Editing a nanobody against a RelE/ParE toxin

The target is a type II toxin-antitoxin system RelE/ParE family toxin from Streptomyces.

Target sequence: MRRCRVVYDPVAEKAHDAMPPRIRRRFDEVLAGTLATDPYGHGSSPVGGERDRRDATVDDVIIRYYVSGSVSTVTVVRVIRAEL

Starting nanobody, numbered sequentially along the chain: QVQLVESGGGSVQAGGSLRLSCAASGSTSSIVVMGWFRQAPGKEREGVAALIVSNSKTYYANSVKGRFTVSLDNAKNTVYLQMNSLKPEDTALYYCAAVTADPSDSNTIRDAAYWGQGTQVTVSA

Structure prediction before any mutation:
């Protein structure tokens, strides 16, 4: 699969932008090098039997996202940190 | 909706051990992170441990590393906190928390929407 562009819906964008800059930079690098090039790999799992509705852990961050293969786009809808 | 019920609290002498349980029910397949928090009287609630359900990766507060272990029995939808080498300063009401994938839920376990009622742990010198 070609490299996907990564977009964020409003809820996920707010959570993404709220990450400490060092953690956010690391997250962006890992996401770009893993799920953006292979959105069905890297330990990703389908949700509710829907192939294109996925959960994955990127570094220490959990994301829920959709894959739109026709436009090579990953749309992130949840960004969750296990921050104590 | 998710319901969390803690159990296993009690009184022990310093150096002792306890195992807390948190049983989840309801829409448990939606849970993505579970965690343990504690609050002593007059103090702010603090994070103790957390676990990512999908890969069992764990996180610990520095004050409990090496003494506490969080684990998950996915078949029973139950998270455990094994507390060893207990100290008087571990005395607190211990809460279980869960974050779901619901878009209206929190982005961190610290601000989770789902909490148990708490179970008391008392450690005497």
């Amino acid at each position: 699969m070609r490299r996907c562009r990564v977009v964020y819906d409003p809820v996920a964008e707010k959570a993404h932008d709220a990450m400490p800059p060092r953690i956010r930079r690391r997250f962006d690098e890992v996401l770009a090098g893993t799920l953006a090039t292979d959105p069905y790999g890297h330990g990703s799992s389908p949700v509710g039997g829907e192939r294109d509705r996925r959960d994955a852990t990127v570094d220490d961050v959990i994301i829920r996202y959709y894959v739109s293969g026709s436009v090579s786009t990953v749309t992130v809808v949840r960004v969750i940190r296990a921050e104590l | 909706q998710v319901q969390l019920v803690e159990s296993g609290g009690g009184s022990v002498q310093a150096g002792g051990s306890l195992r807390l349980s948190c049983a989840a029910s309801g829409s448990t397949s939606s849970i993505v992170v579970m965690g343990w928090f504690r609050q002593a009287p007059g103090k702010e609630r603090e994070g103790v441990a957390a676990l990512i359900v999908s890969n069992s990766k764990t996180y610990y507060a520095n004050s409990v590393k090496g003494r506490f272990t969080v684990s998950l029995d996915n078949a029973k939808n139950t998270v455990y906190l094994q507390m060893n080498s207990l100290k008087p300063e571990d005395t607190a009401l211990y809460y279980c928390a869960a974050v779901t994938a619901d878009p209206s839920d929190s982005n961190t376990i610290r601000d989770a929407a789902y909490w148990g009622q708490g179970t008391q742990v008392t450690v005497s010198a």

All structures and changes in binding here are predicted, not measured.

Round 1 puts methionine in place of Ile109, in the binder's CDR3. This variant is predicted to bind no differently from the starting design. Isoleucine rests against target Ala82 and Leu84, whereas methionine only grazes target Arg81 and Glu83. The lost packing has no evident cost, and the starting design remains the running best.

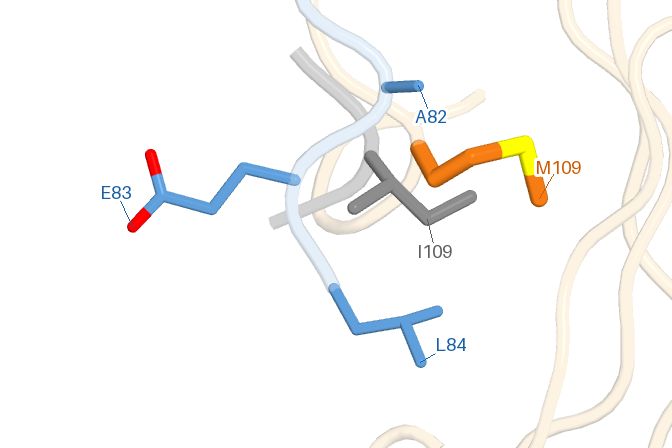
Methionine in place of Ile109 near target Ala82, Glu83 and Leu84, with the old side chain gray, the new one orange and target residues blue. Here and below, any dashes link polar atoms that lie close in one sampled model; only those that persist from model to model count as bonds in the text.

Round 2 tries glycine in place of Thr100 and histidine in place of Thr108, both in CDR3. Predicted recognition of the target equals that of the running best. Glycine keeps the backbone hydrogen bond to target Arg78, which needs no side chain. Histidine lies against target Arg81, which threonine only brushes, without evident gain. Neither edit is kept.

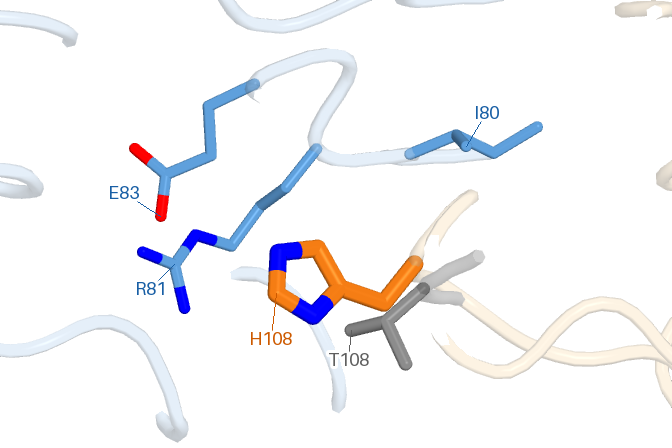
Histidine in place of Thr108, with target Ile80, Arg81 and Glu83.

Round 3 tests threonine in place of Asn107 and asparagine in place of Thr108. The variant is expected to bind as strongly as the running best. Thr107 retains contact with target Ala15 and the backbone pairing with Arg81, but loses the hydrogen bond to Arg78. Asn108 settles against target Arg81 and Glu83 and bonds to the latter's backbone. Loss and gain may cancel, and both edits are dropped.

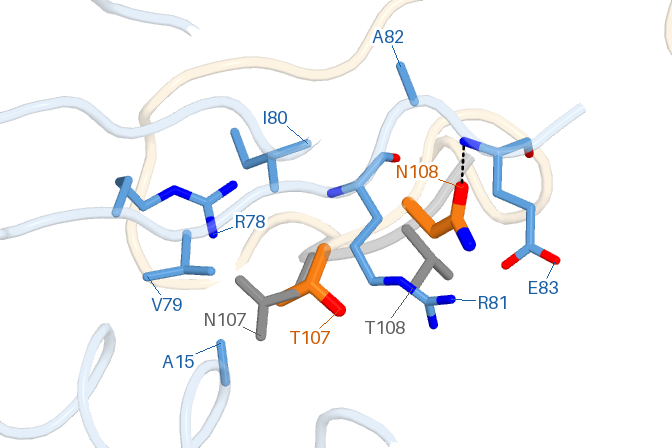
Threonine in place of Asn107 and asparagine in place of Thr108, with target Ala15, Arg78, Arg81 and Glu83.

Round 4 brings tryptophan in place of Ser106 and methionine in place of Arg110, both in CDR3. The pair seems to hurt predicted binding severely and is discarded. Ser106 makes a backbone hydrogen bond to target Arg78, while Arg110 forms a salt bridge with target Glu83 and holds Leu84. The variant cannot be placed reliably on the target, so its contacts are unknown. Added bulk and lost charge are both plausible causes.

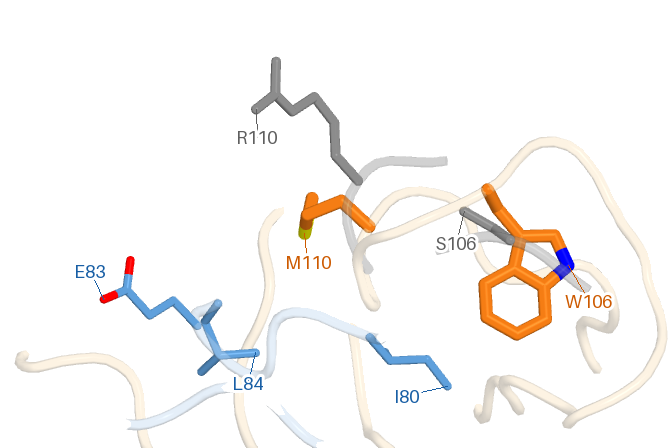
Tryptophan in place of Ser106 and methionine in place of Arg110, with target Ile80, Glu83 and Leu84.

Round 5 uses asparagine in place of Val99 and aspartate in place of Asn107, both in CDR3. Here the edits raise predicted binding, and the variant becomes the running best. Asn99 makes lighter contact with target Ile80 than valine does. Asp107 turns the hydrogen bond to target Arg78 into a salt bridge, keeping the contacts with Ala15 and Arg81. Charge pairing is a plausible explanation, though neither edit is tested alone.

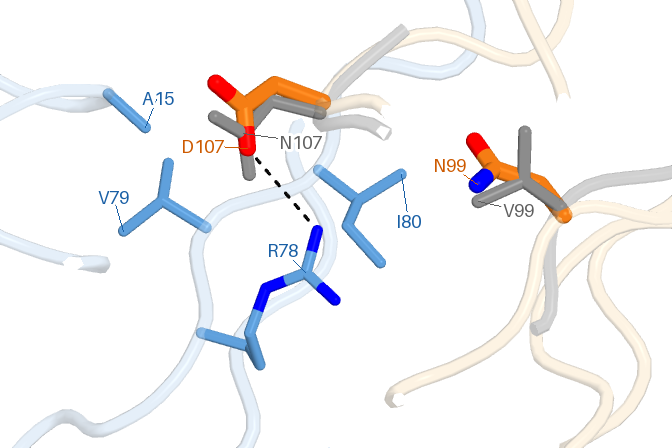
Aspartate in place of Asn107 and asparagine in place of Val99, with target Ala15, Arg78 and Ile80.

Round 6 places isoleucine in place of Val32, in CDR1, and valine in place of Ile52, in CDR2. With the running best as the baseline, the pair raises predicted affinity, and both edits are carried forward. The longer Ile32 keeps target Ile80 and trades Ile62 for Arg64 and Arg78, whose long side chains offer nonpolar surface. Val52 keeps target Ile62 but releases Ala82. Binder Ser29 gains a backbone hydrogen bond to target Arg64, while binder Ala101 and Asp102 lose theirs to Arg78. The nanobody may be seated better across the target's strands.

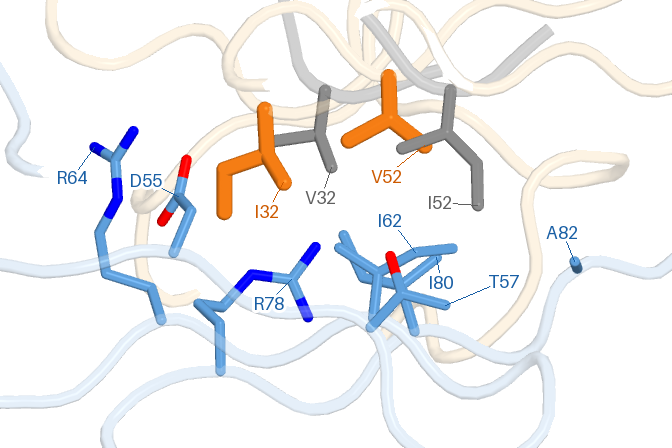
Isoleucine in place of Val32 and valine in place of Ile52, with target Ile62, Arg64, Arg78, Ile80 and Ala82.

Round 7 tries lysine in place of Ser54, in CDR2, and tryptophan in place of Ala101, in CDR3. This variant is a weaker predicted binder than the running best and is dropped. Lys54 hydrogen-bonds to target Ser45 but loses serine's contact with Asp55. Unlike the small alanine, Trp101 spreads over target Asp55, Ile62, Arg64, Arg78 and Ile80. Binder Ile32 loses its hold on those arginines and Ser29 its bond to Arg64, so the ring may be displacing CDR1.

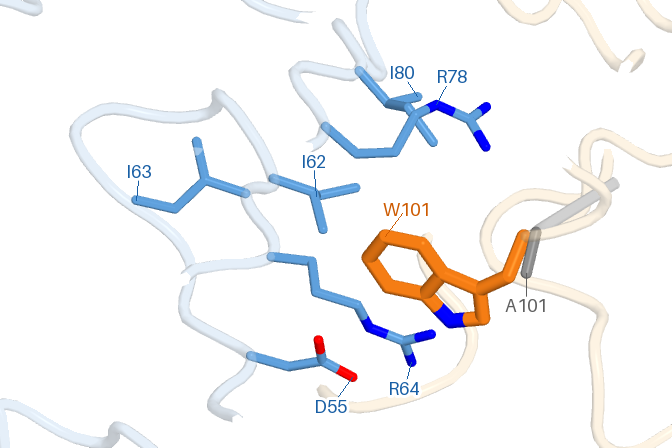
Tryptophan in place of Ala101, with the old binder laid onto the new pose, near target Asp55, Ile62, Arg64, Arg78 and Ile80.

Round 8 tests glutamate in place of Val52 and phenylalanine in place of Asn55, both in CDR2. Predicted recognition is poorer than in the running best, which stands. Glu52 still meets target Ile62 but brings a negative charge close to target Asp55, a likely source of repulsion. Phe55 finds no stable partner, whereas asparagine skims target Gly43, Ser45 and Thr57.

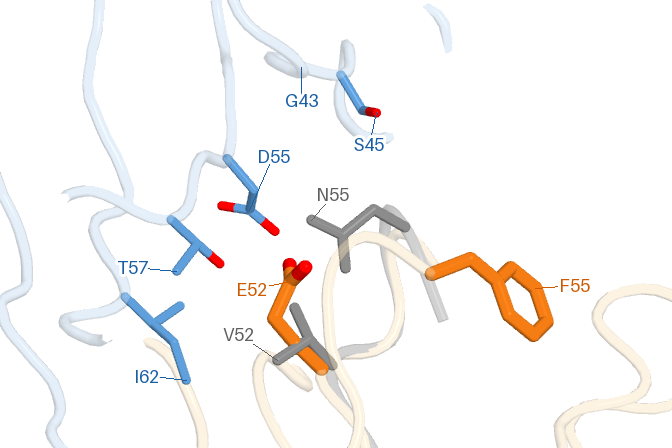
Phenylalanine in place of Asn55 and glutamate in place of Val52, with target Ser45, Asp55, Thr57 and Ile62.

Round 9 combines lysine in place of Ile32 with tryptophan in place of Ala101. The variant is expected to bind far less strongly than the running best and is discarded. Lys32 forms a salt bridge with target Asp55 but abandons Arg64, Arg78 and Ile80. Trp101 again covers that patch, and binder Ser29 again loses its bond to target Arg64. The steeper fall than in round 7 suggests that a salt bridge is a poor substitute for isoleucine's packing.

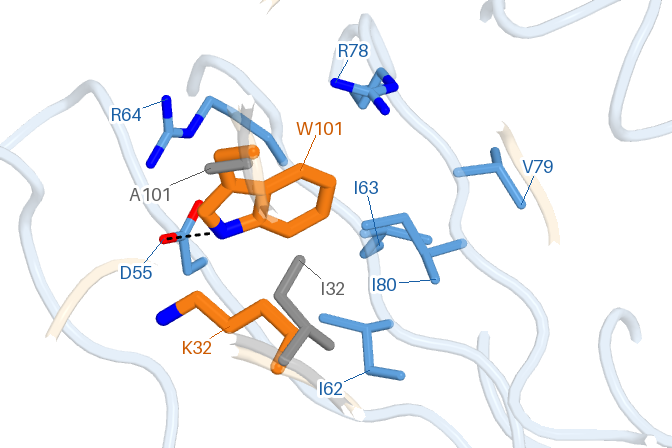
Tryptophan in place of Ala101 and lysine in place of Ile32, with the old binder laid onto the new pose, near target Asp55, Arg64, Arg78 and Ile80.

Round 10 brings histidine in place of Thr108 and asparagine in place of Arg110. The pair seems to hurt predicted binding and is not kept. His108 stays against target Arg81 but loses Glu83. The short, neutral Asn110 gives up arginine's salt bridge with target Glu83 and its grip on Leu84. Since histidine is tolerated in round 2, on an earlier design, losing the arginine is the likelier cause.

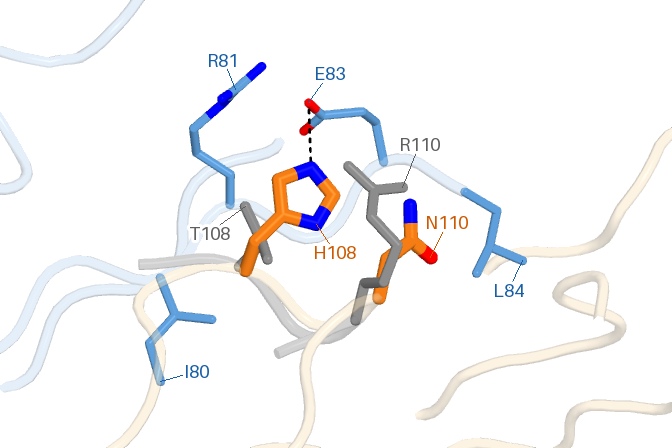
Histidine in place of Thr108 and asparagine in place of Arg110, with target Arg81, Glu83 and Leu84.

Round 11 uses threonine in place of Ser54 and methionine in place of Asp107. Here the edits lower predicted binding, and both are dropped. Thr54 keeps target Asp55 but loses the backbone hydrogen bond to Ser45. Met107 reaches beyond target Ala15 to Ala18 on the helix, while binder Ile109 loses its backbone pairing with target Arg81. Removing a negative charge near target arginines may also matter, although the running best no longer shows the salt bridge from round 5.

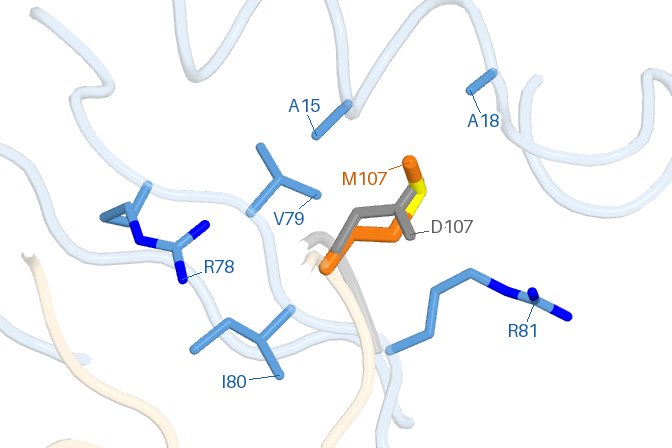
Methionine in place of Asp107, with target Ala15, Ala18, Arg78 and Arg81.

Round 12 tries threonine in place of Ser30 and threonine in place of Ile32, both in CDR1. Relative to the running best, the pair sharply lowers predicted affinity and is discarded. Thr30 loses serine's faint contact with target Arg64. The smaller, polar Thr32 keeps target Ile80 but no longer reaches Arg64 or Arg78. As in round 9, position 32 appears to need nonpolar bulk.

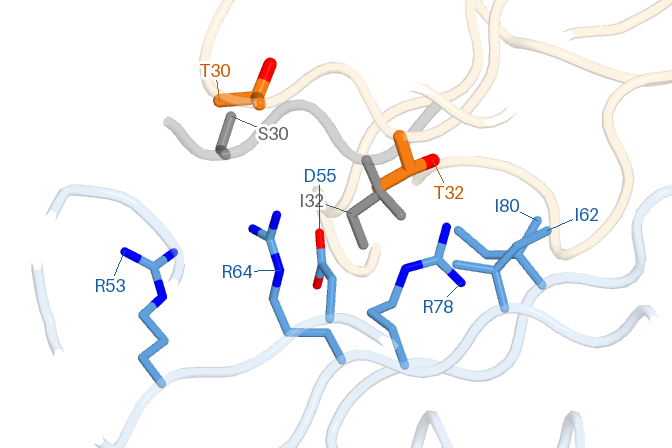
Threonine in place of Ile32 and threonine in place of Ser30, with target Arg64, Arg78 and Ile80.

Round 13 puts glycine in place of Asp105, in CDR3. This variant is a stronger predicted binder and becomes the running best. Aspartate only grazes target Lys14, and glycine only grazes target Arg78, so direct contacts do not explain the gain. Glycine's flexibility may let the loop settle, consistent with binder Ile109 now reaching target Ile62.

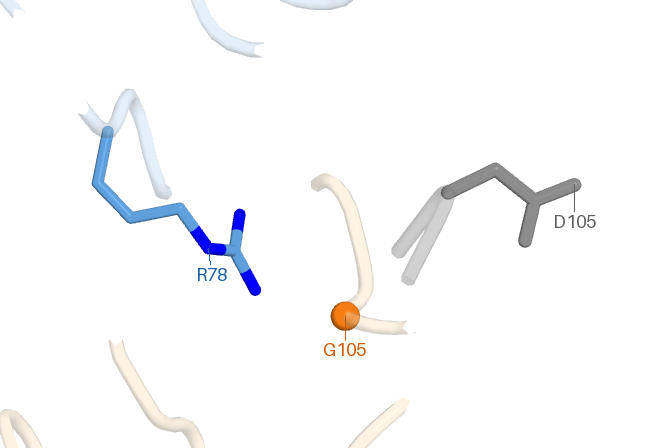
Glycine in place of Asp105, with the old binder laid onto the new pose, near target Arg78.

Round 14 tests glutamate in place of Ser29, in CDR1, and tyrosine in place of Ile109. Predicted recognition is far poorer than in the running best, and neither edit is kept. Glu29 retains the backbone bond to target Arg64 and adds a salt bridge with Arg53. Tyr109 keeps its backbone pairing with target Arg81 but moves from Ile62 and Ala82 to Glu83 and Leu84. Methionine's tolerance in round 1 suggests that the ring's bulk matters more than the lost packing, though Glu29 could also be responsible.

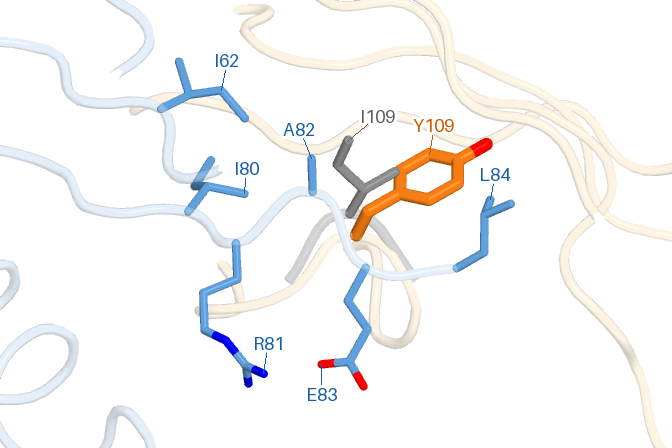
Tyrosine in place of Ile109, with target Ile62, Arg81, Ala82, Glu83 and Leu84.

Round 15 brings aspartate in place of Ser54 and tyrosine in place of Thr108. The variant is expected to bind far less strongly than the running best and is dropped. In the running best, Ser54 now hydrogen-bonds to target Asp55. Aspartate trades this for a backbone bond to target Ser45 and sets like charges together, probably at a cost. Tyr108 adds a hydrogen bond to target Arg81, but binder Arg110 loses its bond to the backbone of target Leu84.

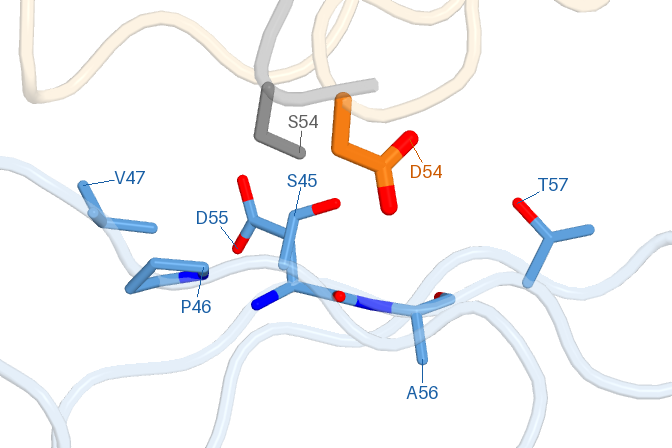
Aspartate in place of Ser54, with target Ser45, Asp55 and Thr57.

Round 16 uses proline in place of Ser54 and tryptophan in place of Ser106. The pair seems to hurt predicted binding badly and is discarded. Proline has no hydroxyl to offer target Asp55 and only brushes Ser45. Trp106 leans on target Ile80 but loses the backbone bond to Arg78, and binder Ser29 and Ile31 lose theirs to target Arg64. Trp106 also accompanies the large loss in round 4, which implicates its bulk without isolating it.

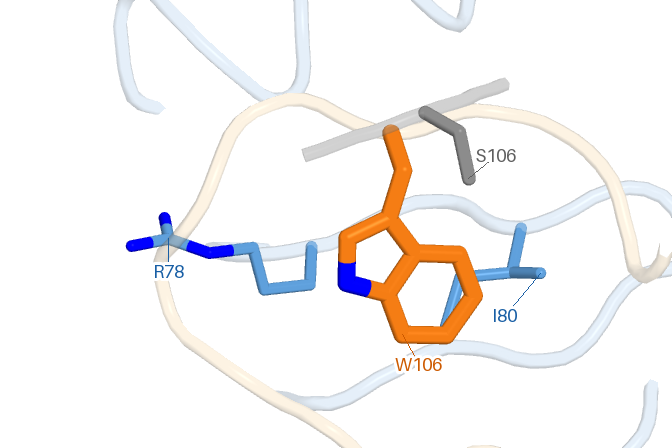
Tryptophan in place of Ser106, with target Arg78 and Ile80.

The overall best is the round 13 design, carrying Ile32, Val52, Asn99, Gly105 and Asp107. It is predicted to bind far better than the starting nanobody, with a confidently modelled interface.

Final sequence: QVQLVESGGGSVQAGGSLRLSCAASGSTSSIIVMGWFRQAPGKEREGVAALVVSNSKTYYANSVKGRFTVSLDNAKNTVYLQMNSLKPEDTALYYCAANTADPSGSDTIRDAAYWGQGTQVTVSA

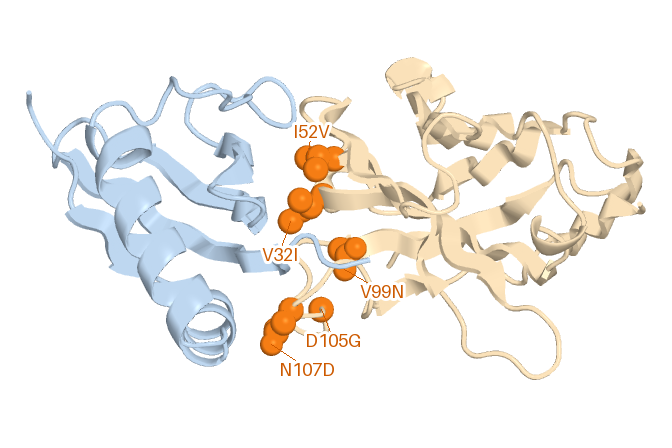
The final complex, with the target pale blue, the binder pale orange and side chains that differ from the start as orange spheres.

Most edits come in pairs, so preferences at single positions are inferences. The predictions favor a binder that covers the target's strands with moderately sized nonpolar side chains: isoleucine at 32 against Arg64, Arg78 and Ile80, valine at 52 against Ile62, and an aliphatic residue at 109 near Ala82. Backbone hydrogen bonds frame this patch, from binder 29 and 31 to target Arg64, from 100 and 106 to Arg78, and from 107 and 109 to Arg81.

At the edges, the predictions favor serine at binder position 54 beside target Asp55, aspartate at 107 near the target's arginines, arginine at 110 to hold Glu83 and Leu84, and glycine at 105. They disfavor acidic side chains near target Asp55, lysine or threonine at binder position 32, and large rings at 101, 106 and 109, whose new contacts come with the loss of existing ones.